The surface this binder covers on ThiS, a small sulfur carrier protein from Bacillota, is a patch of strands and loops with a bit of helix at one edge. It mixes hydrophobic side chains with charged ones and runs out toward the glycine-rich tail.

The target sequence: MITINGNKIVDADNIKLSDFLKREGYNFSMIAVECNGSIVPKTAYEEKLLEDGDSLEVVSFVGGG

The starting binder, an antibody Fv: VH: EVTLKESGPALVKPTQTLTLTCTFSGFSLATNAFNAGWIRQPPGKALEWLANIDTNDDKHYNPSLKNRLTISKDTSKNQVVLTMTNMDPVDTATYYCARLRRVAFDVWGQGTMVTVSS VL: DIQMTQSPSSLSASVGDRVTITCLASEDIDHILAWYQQKPGKAPKLLIYAAARLQSGVPSRFSGSGSGTDYTLTISSLQPEDFATYYCQQLYSTPWTFGGGTKVEIK

Structure prediction before any mutation:
């Protein structure tokens, strides 16, 4: 189980961060991703596997408030 | 409302080890994902990031202070703890704990002043 | 390490003035920059995250802009309570470095 922006998501562990972000419809150039409080560089999206218990924050540069 | 409070000694002698405790109120470290850390500020000077710890016990340290810092958590006490060894008068500063969220420190404690002198 | 060069180091302005503070990063930080306000004897307060996102409860006269290495905090109409020192911080890569601060004084 993974948390993203405070929402619990099942069936997301053991997939690549890039595949998860694509599945959820994010534009990689317009976001920052924080996993457990640490920035994941865009160059690492294709390598990082999501693990059970991970907490993601996806911050859009374009803006709602 | 989430609040953070630092506790520890106000005065430390050179070479001693400093232990600071950050206690969360209004937010359970045992039941919520979190990232928390420590920032210091020498009198009249800029802020300096020291260390962070998250729910998964992943830790990051400022490399300029490597081997002097240890950060840990005690979720049963709702606390994050910083230990800093071999204190020197140049380490005199106000020490803040703060919560990291959305890639910024969004909640800060009021800070604790630590003076290092003979 | 990414160095943050903040300018000016201090400024004097009148109530109602438009105030602009800049931070220059030594390398591209891809919008991963926060702005903080600190009043004497108080902890910093988050104003802006992700370069341009306004933190909840912060007045709309504060705004952030920029990309790459160049970032700006703007106060559109300075108020008496805006007397403070302002800091930027990059959180793109550790160590998460702060700028040297900008002290804003009323003229």
């Amino acid at each position: 189980m993974i948390t993203i922006n405070g929402n619990k998501i099942v069936d997301a562990d053991n997939i690549k961060l890039s595949d998860f972000l694509k599945r959820e419809g994010y534009n990689f150039s317009m976001i920052a991703v924080e996993c457990n409080g640490s920035i994941v560089p865009k160059t690492a999206y294709e390598e990082k596997l999501l693990e059970d218990g991970d907490s993601l924050e996806v911050v859009s540069f374009v803006g709602g408030g | 409302e989430v609040t953070l409070k630092e506790s520890g000694p106000a005065l430390v002698k050179p070479t001693q080890t400093l232990t600071l405790t950050c206690t969360f109120s209004g937010f359970s470290l045992a039941t919520n994902a979190f990232n928390a850390g420590w920032i210091r500020q020498p009198p009249g000077k800029a802020l300096e990031w020291l260390a962070n710890i998250d729910t998964n016990d992943d830790k990051h340290y400022n490399p300029s202070l490597k081997n002097r810092l240890t950060i840990s958590k005690d979720t049963s006490k709702n606390q994050v703890v910083l230990t800093m060894t071999n204190m020197d008068p140049v380490d005199t500063a106000t020490y803040y704990c703060a919560r990291l969220r959305r890639v910024a420190f969004d909640v800060w404690g009021q800070g604790t002043m630590v003076t290092v002198s003979s | 390490d990414i160095q943050m060069t903040q300018s000016p180091s201090s400024l004097s302005a009148s109530v109602g003035d438009r105030v602009t503070i800049t931070c220059l990063a030594s390398e591209d930080i891809d919008h991963i920059l926060a702005w903080y306000q600190q009043k004497p004897g108080k902890a910093p307060k988050l104003l802006i995250y992700a370069a341009a996102r306004l933190q909840s409860g912060v007045p709309s006269r504060f705004s952030g802009s920029g990309s790459g290495t160049d970032y700006t905090l703007t106060i559109s109409s300075l108020q008496p309570e805006d007397f403070a020192t302002y800091y930027c911080q990059q959180l793109y890569s550790t160590p998460w470095t702060f700028g040297g601060g900008t002290k804003v004084e009323i003229k």

Binder residues carry the label VH or VL, and unlabelled residues belong to ThiS. Numbering runs sequentially along each chain, with no antibody scheme applied. All structures and changes in binding here come from computation, not measurement. Each round tests a mutation against the working design, the best one so far.

Q: VH L100, in CDR-H3, only grazes E34 and G37. Should VH L100F be considered a gain-of-binding variant?

A: Yes, it is predicted to gain binding, and it joins the working design. The phenylalanine rests against I39, so the larger ring probably reaches hydrophobic surface that leucine misses.

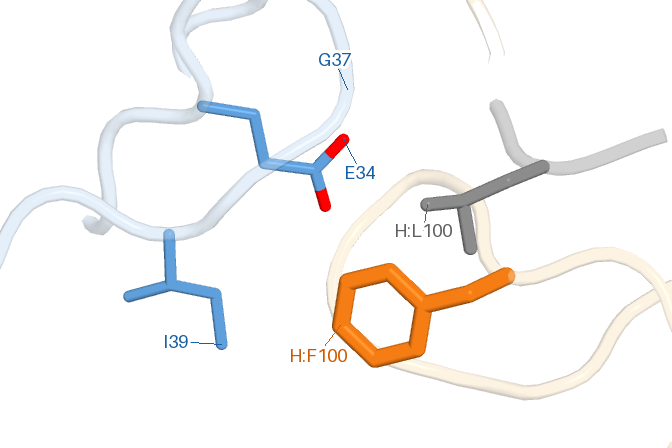
VH L100F near E34, G37 and I39, with the old side chain in gray, the new one in orange and target residues in blue. Throughout, dashed lines are the polar contacts of just the one model drawn; the discussion ignores those that don't recur across predictions.

Q: VH A33, in CDR-H1, sits against N36. Should I prioritize VH A33Q when choosing which binders to make?

A: No, deprioritize it; predicted binding falls sharply. The variant has no reliable modelled position on ThiS. A plausible reason is that glutamine needs more room than this spot offers.

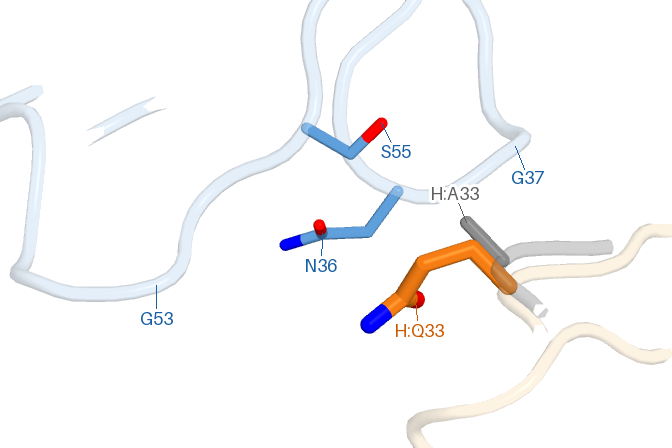
VH A33Q, overlaid on the earlier design's pose, with N36, G37, G53 and S55.

Q: VL D30, in CDR-L1, forms a salt bridge with K42 on the helix. If VL D30K were the only difference from the working design, would binding remain the same?

A: No, it is predicted to decrease greatly, so aspartate stays. The bound arrangement becomes uncertain, probably because an attractive charge pair gives way to two lysines that repel.

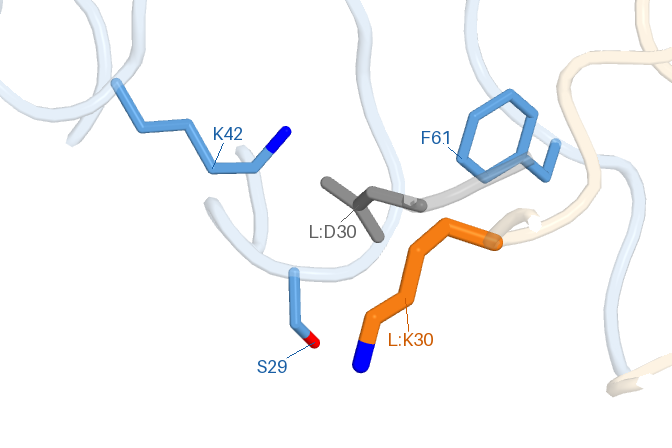
VL D30K with S29, K42 and F61.

Q: VL L91, in CDR-L3, just brushes I39. Could you tell me whether VL L91R makes this a weaker binder?

A: Yes, it is predicted to be weaker, and leucine stays. The arginine forms a salt bridge with E34 and a hydrogen bond to the G37 backbone, but the binder shifts. VL D30 gains contact with F61, and VL I32 with A32 and I39, while VH N35 lets go of G37 and VH D54 loses its hydrogen bond to S38. Those losses seem to outweigh the gains.

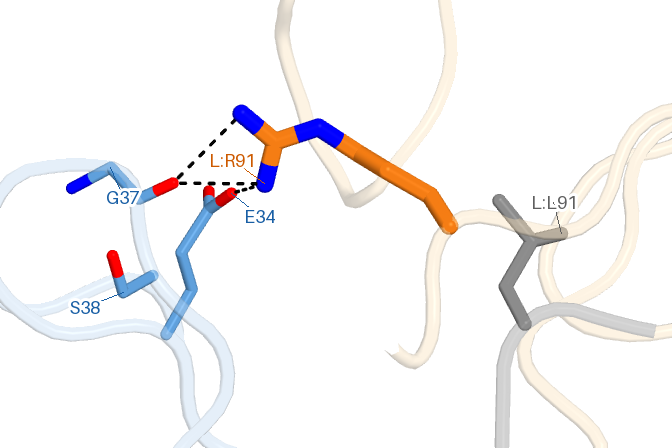
VL L91R with E34, G37 and S38.

Q: VH N35, in CDR-H1, nestles against G37 and hydrogen bonds to both its backbone and S38. Weaker or stronger: the binder with VH N35Y?

A: Much weaker in the prediction, so asparagine stays. No trustworthy complex emerges. Tyrosine is probably too bulky to reproduce asparagine's close polar fit to this loop.

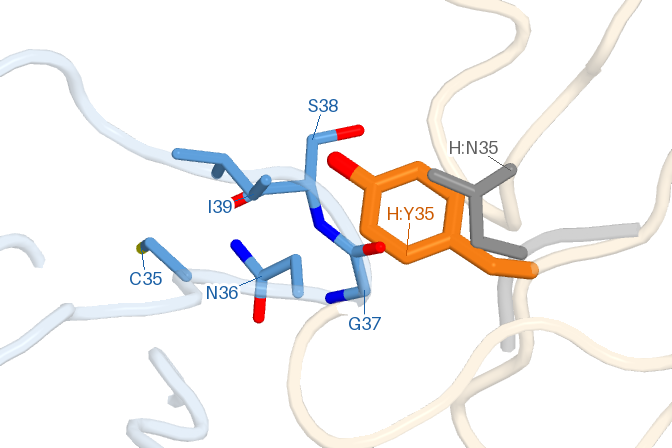
VH N35Y, overlaid on the earlier design's pose, with target residues C35 through I39.

Q: VH R102, in CDR-H3, lies against V59 and hydrogen bonds to E34 through its own backbone. Does VH R102K count as a gain-of-binding variant?

A: No, it suffers a large predicted loss and is dropped. Its placement is unresolved. Lysine keeps the charge and the backbone, which suggests that arginine's length or broad, flat tip is what matters.

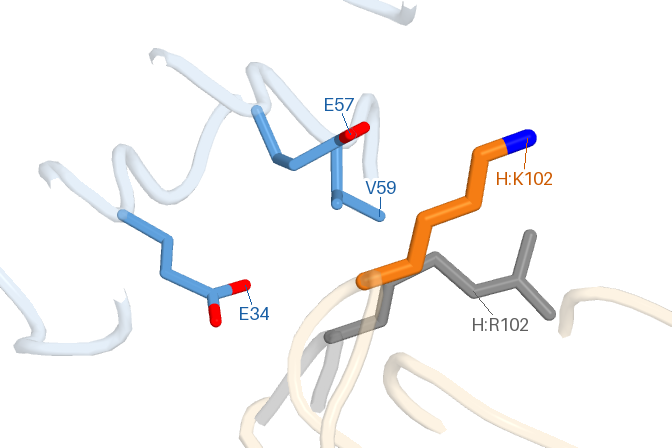
VH R102K with E34, E57 and V59.

Q: This round returns to VL D30 and its salt bridge with K42. Should I prioritize VL D30N?

A: No, predicted binding falls, and aspartate stays. Asparagine hydrogen bonds to the S29 backbone in place of the salt bridge, and VH V103 loses contact with I39. Both mutations here point to charge: removing the negative charge hurts, and reversing it hurts more.

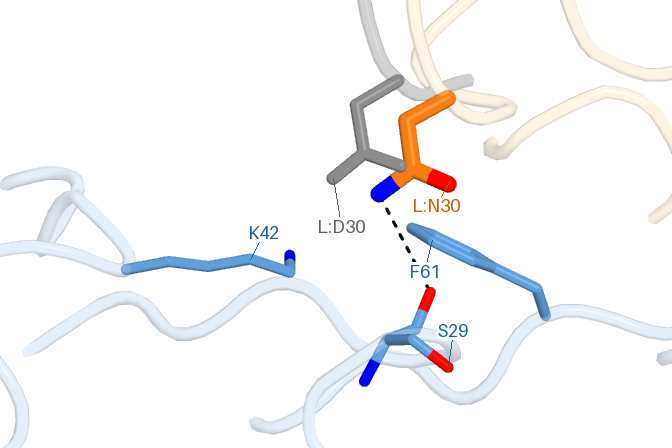
VL D30N with S29, K42 and F61.

Q: VL I32, in CDR-L1, leans on F61. With VL I32V as the only difference, would binding remain the same?

A: No, it is expected to drop steeply, and the mutation is set aside. The variant cannot be placed with confidence. Valine is one carbon smaller and may fall short of the F61 ring.

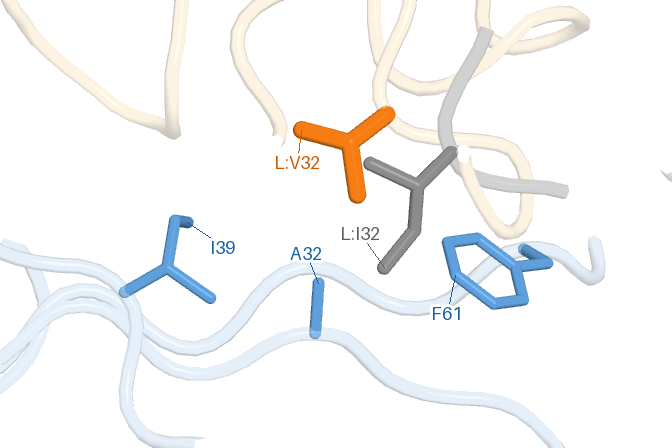
VL I32V with A32, I39 and F61 of the target.

Q: VH T55, in CDR-H2, makes only glancing contact with N36. I was wondering, does VH T55Y make this a weaker binder?

A: Yes, far weaker by prediction, so threonine stays. There is no dependable structure to inspect, but a large ring may crowd the target around N36.

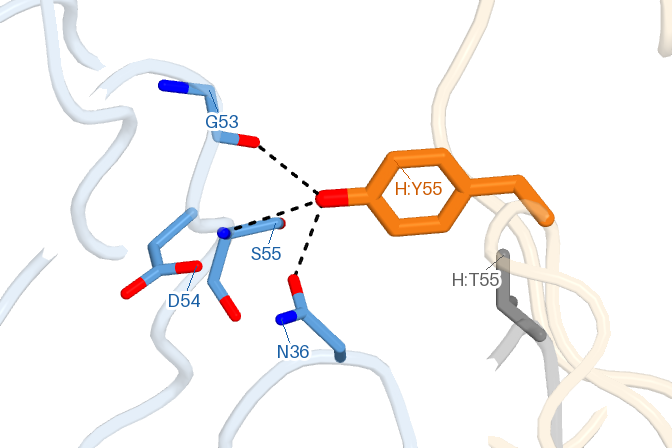
VH T55Y with N36, G53, D54 and S55 of the target.

Q: VH V103, in CDR-H3, touches I39, and its backbone hydrogen bonds to E34. Weaker or stronger: the binder with VH V103H?

A: Much weaker, as computed, and valine remains. No clear binding mode appears. The larger, more polar histidine may fit poorly beside I39 and pull the backbone away from E34.

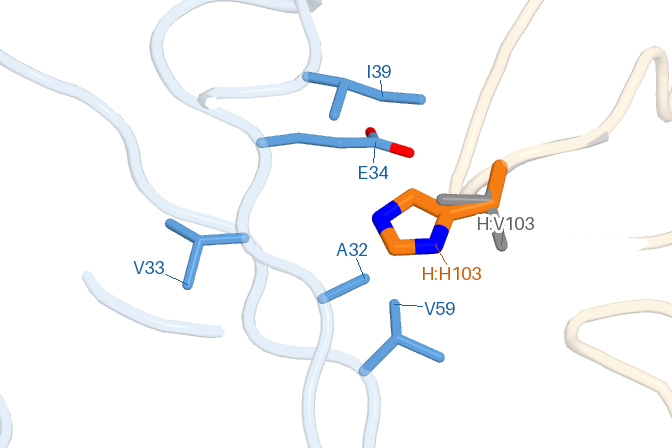
VH V103H, overlaid on the earlier design's pose, with target residues including E34, I39 and V59.

Q: VH D58, in CDR-H2, has no consistent contact with ThiS. Should VH D58N be considered a gain-of-binding variant?

A: Yes, it gains predicted binding and joins VH L100F in the working design. The mutation removes a negative charge, but asparagine makes no lasting contact either, so the contacts do not explain the gain.

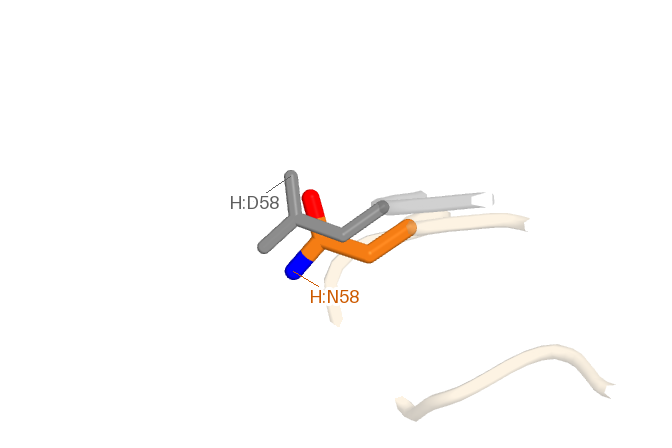
VH D58N, with no target residue close enough to draw.

Q: Back to VH A33, which sits against N36. Should VH A33L be high on my list to make?

A: No, predicted binding falls a long way, and alanine stays. The complex is too uncertain to read. Since polar glutamine and hydrophobic leucine both fare badly, size is the likely problem.

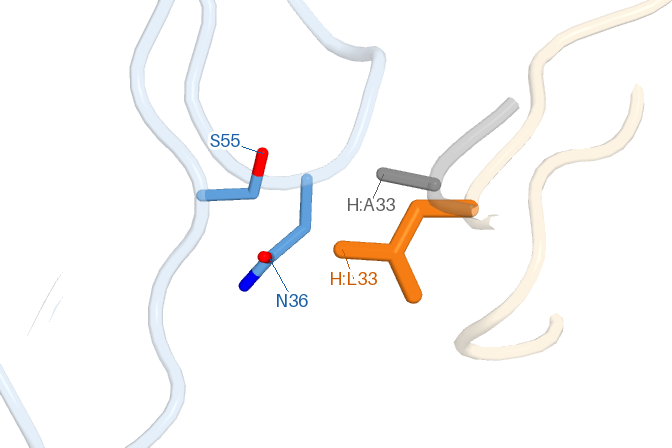
VH A33L, overlaid on the earlier design's pose, with N36 and S55.

Q: VL H31, in CDR-L1, rests on F61. If VL H31I were the only change, would binding hold steady?

A: No, it is predicted to decrease sharply, so histidine stays. The variant finds no convincing fit. Histidine's flat ring may meet F61 in a way that a branched side chain cannot.

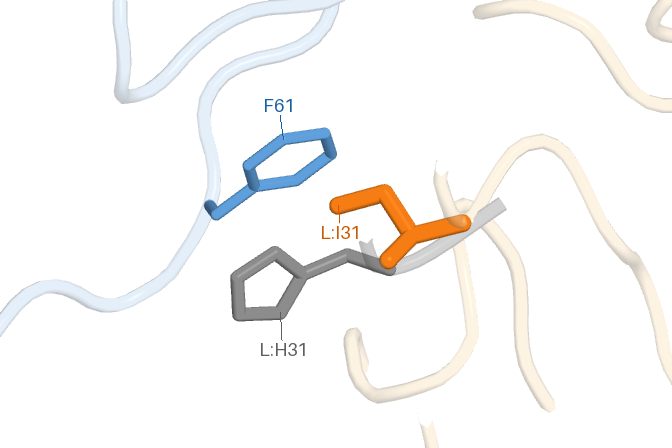
VL H31I with F61.

Q: VL R53, in CDR-L2, hydrogen bonds to the S60 backbone. Might you tell me whether VL R53K weakens the binder?

A: Yes, predicted binding is weaker, and arginine is kept. Lysine still bonds to the S60 backbone, adds a bond to the V62 backbone and touches G65. These contacts do not account for the loss, though contacts near a presumably flexible tail may be worth little.

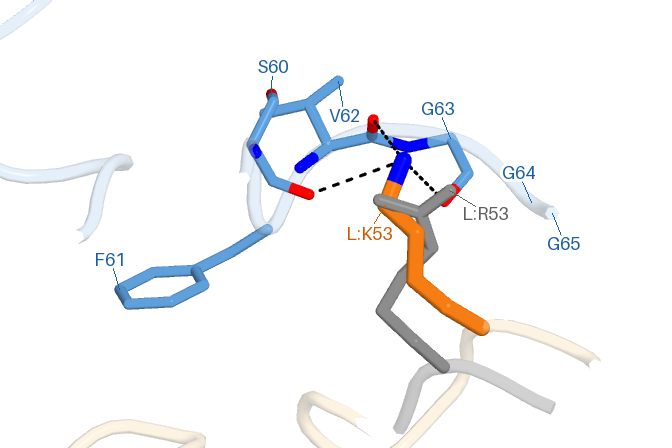
VL R53K with target residues S60 through G65.

Q: VL I32 still leans on F61. Weaker or stronger: the binder with VL I32L?

A: Stronger, by prediction, and the mutation enters the working design. Leucine keeps the contact with F61, although VH V103 loses its contact with I39. Leucine matches isoleucine in size but branches farther from the backbone, so it may reach the ring more comfortably than either isoleucine or the shorter valine.

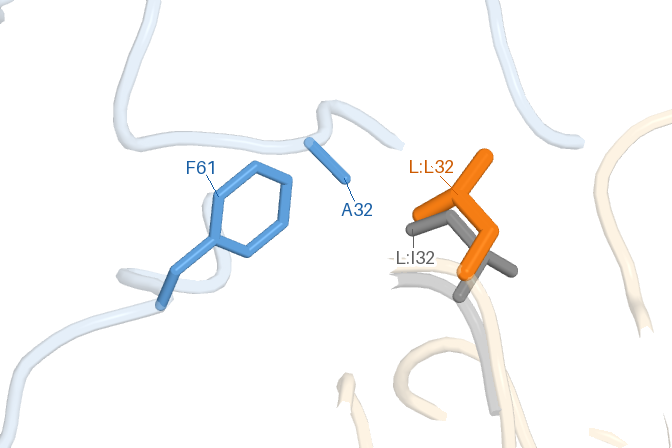
VL I32L with A32 and F61 of the target.

The best design overall carries VH L100F, VH D58N and VL I32L. It is predicted to bind far better than the starting design, with moderate confidence in the modelled interface.

Its sequence: VH: EVTLKESGPALVKPTQTLTLTCTFSGFSLATNAFNAGWIRQPPGKALEWLANIDTNDNKHYNPSLKNRLTISKDTSKNQVVLTMTNMDPVDTATYYCARFRRVAFDVWGQGTMVTVSS VL: DIQMTQSPSSLSASVGDRVTITCLASEDIDHLLAWYQQKPGKAPKLLIYAAARLQSGVPSRFSGSGSGTDYTLTISSLQPEDFATYYCQQLYSTPWTFGGGTKVEIK

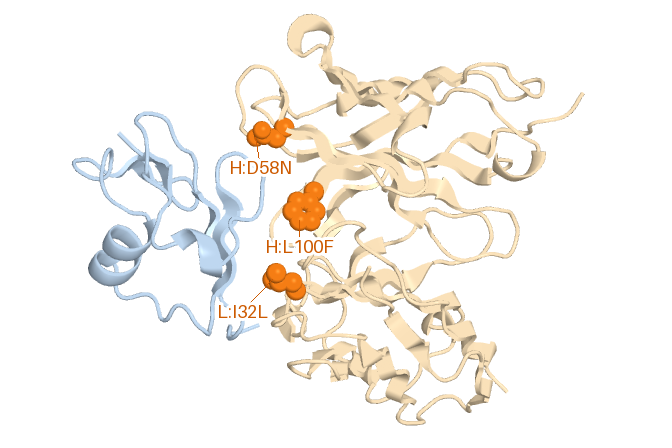
The whole final complex, with ThiS in pale blue, the binder in pale orange and side chains that differ from the start as orange spheres.

So what does ThiS want from a binder? The predictions favor closely fitted cover for its hydrophobic residues. That means an aromatic ring at VH 100 against I39, and histidine at VL 31 and leucine at VL 32 around F61, with VL A50 alongside. VH R102 and the framework residue VL Y49 cover V59.

Around that patch, they favor specific polar partners. The loop from N36 to S38 is met by a small VH A33 and by hydrogen bonds from VH N35 and VH D54. E34 bonds to the backbone of VH R102 and VH V103, K42 pairs with an acidic VL D30, and VL R53 reaches the S60 backbone and G63. VH R101 adds a salt bridge to E57, though no round tests it. Away from the contacts, asparagine is preferred to aspartate at VH 58.

The predictions argue against added bulk at VH 33, 35, 55 and 103, losing the negative charge at VL 30, and giving up the ring at VL 31 or length at VL 32. They also disfavor lysine in place of arginine at VH 102 or VL 53, and an arginine at VL 91, whose new salt bridge comes with lost hydrogen bonds to G37 and S38.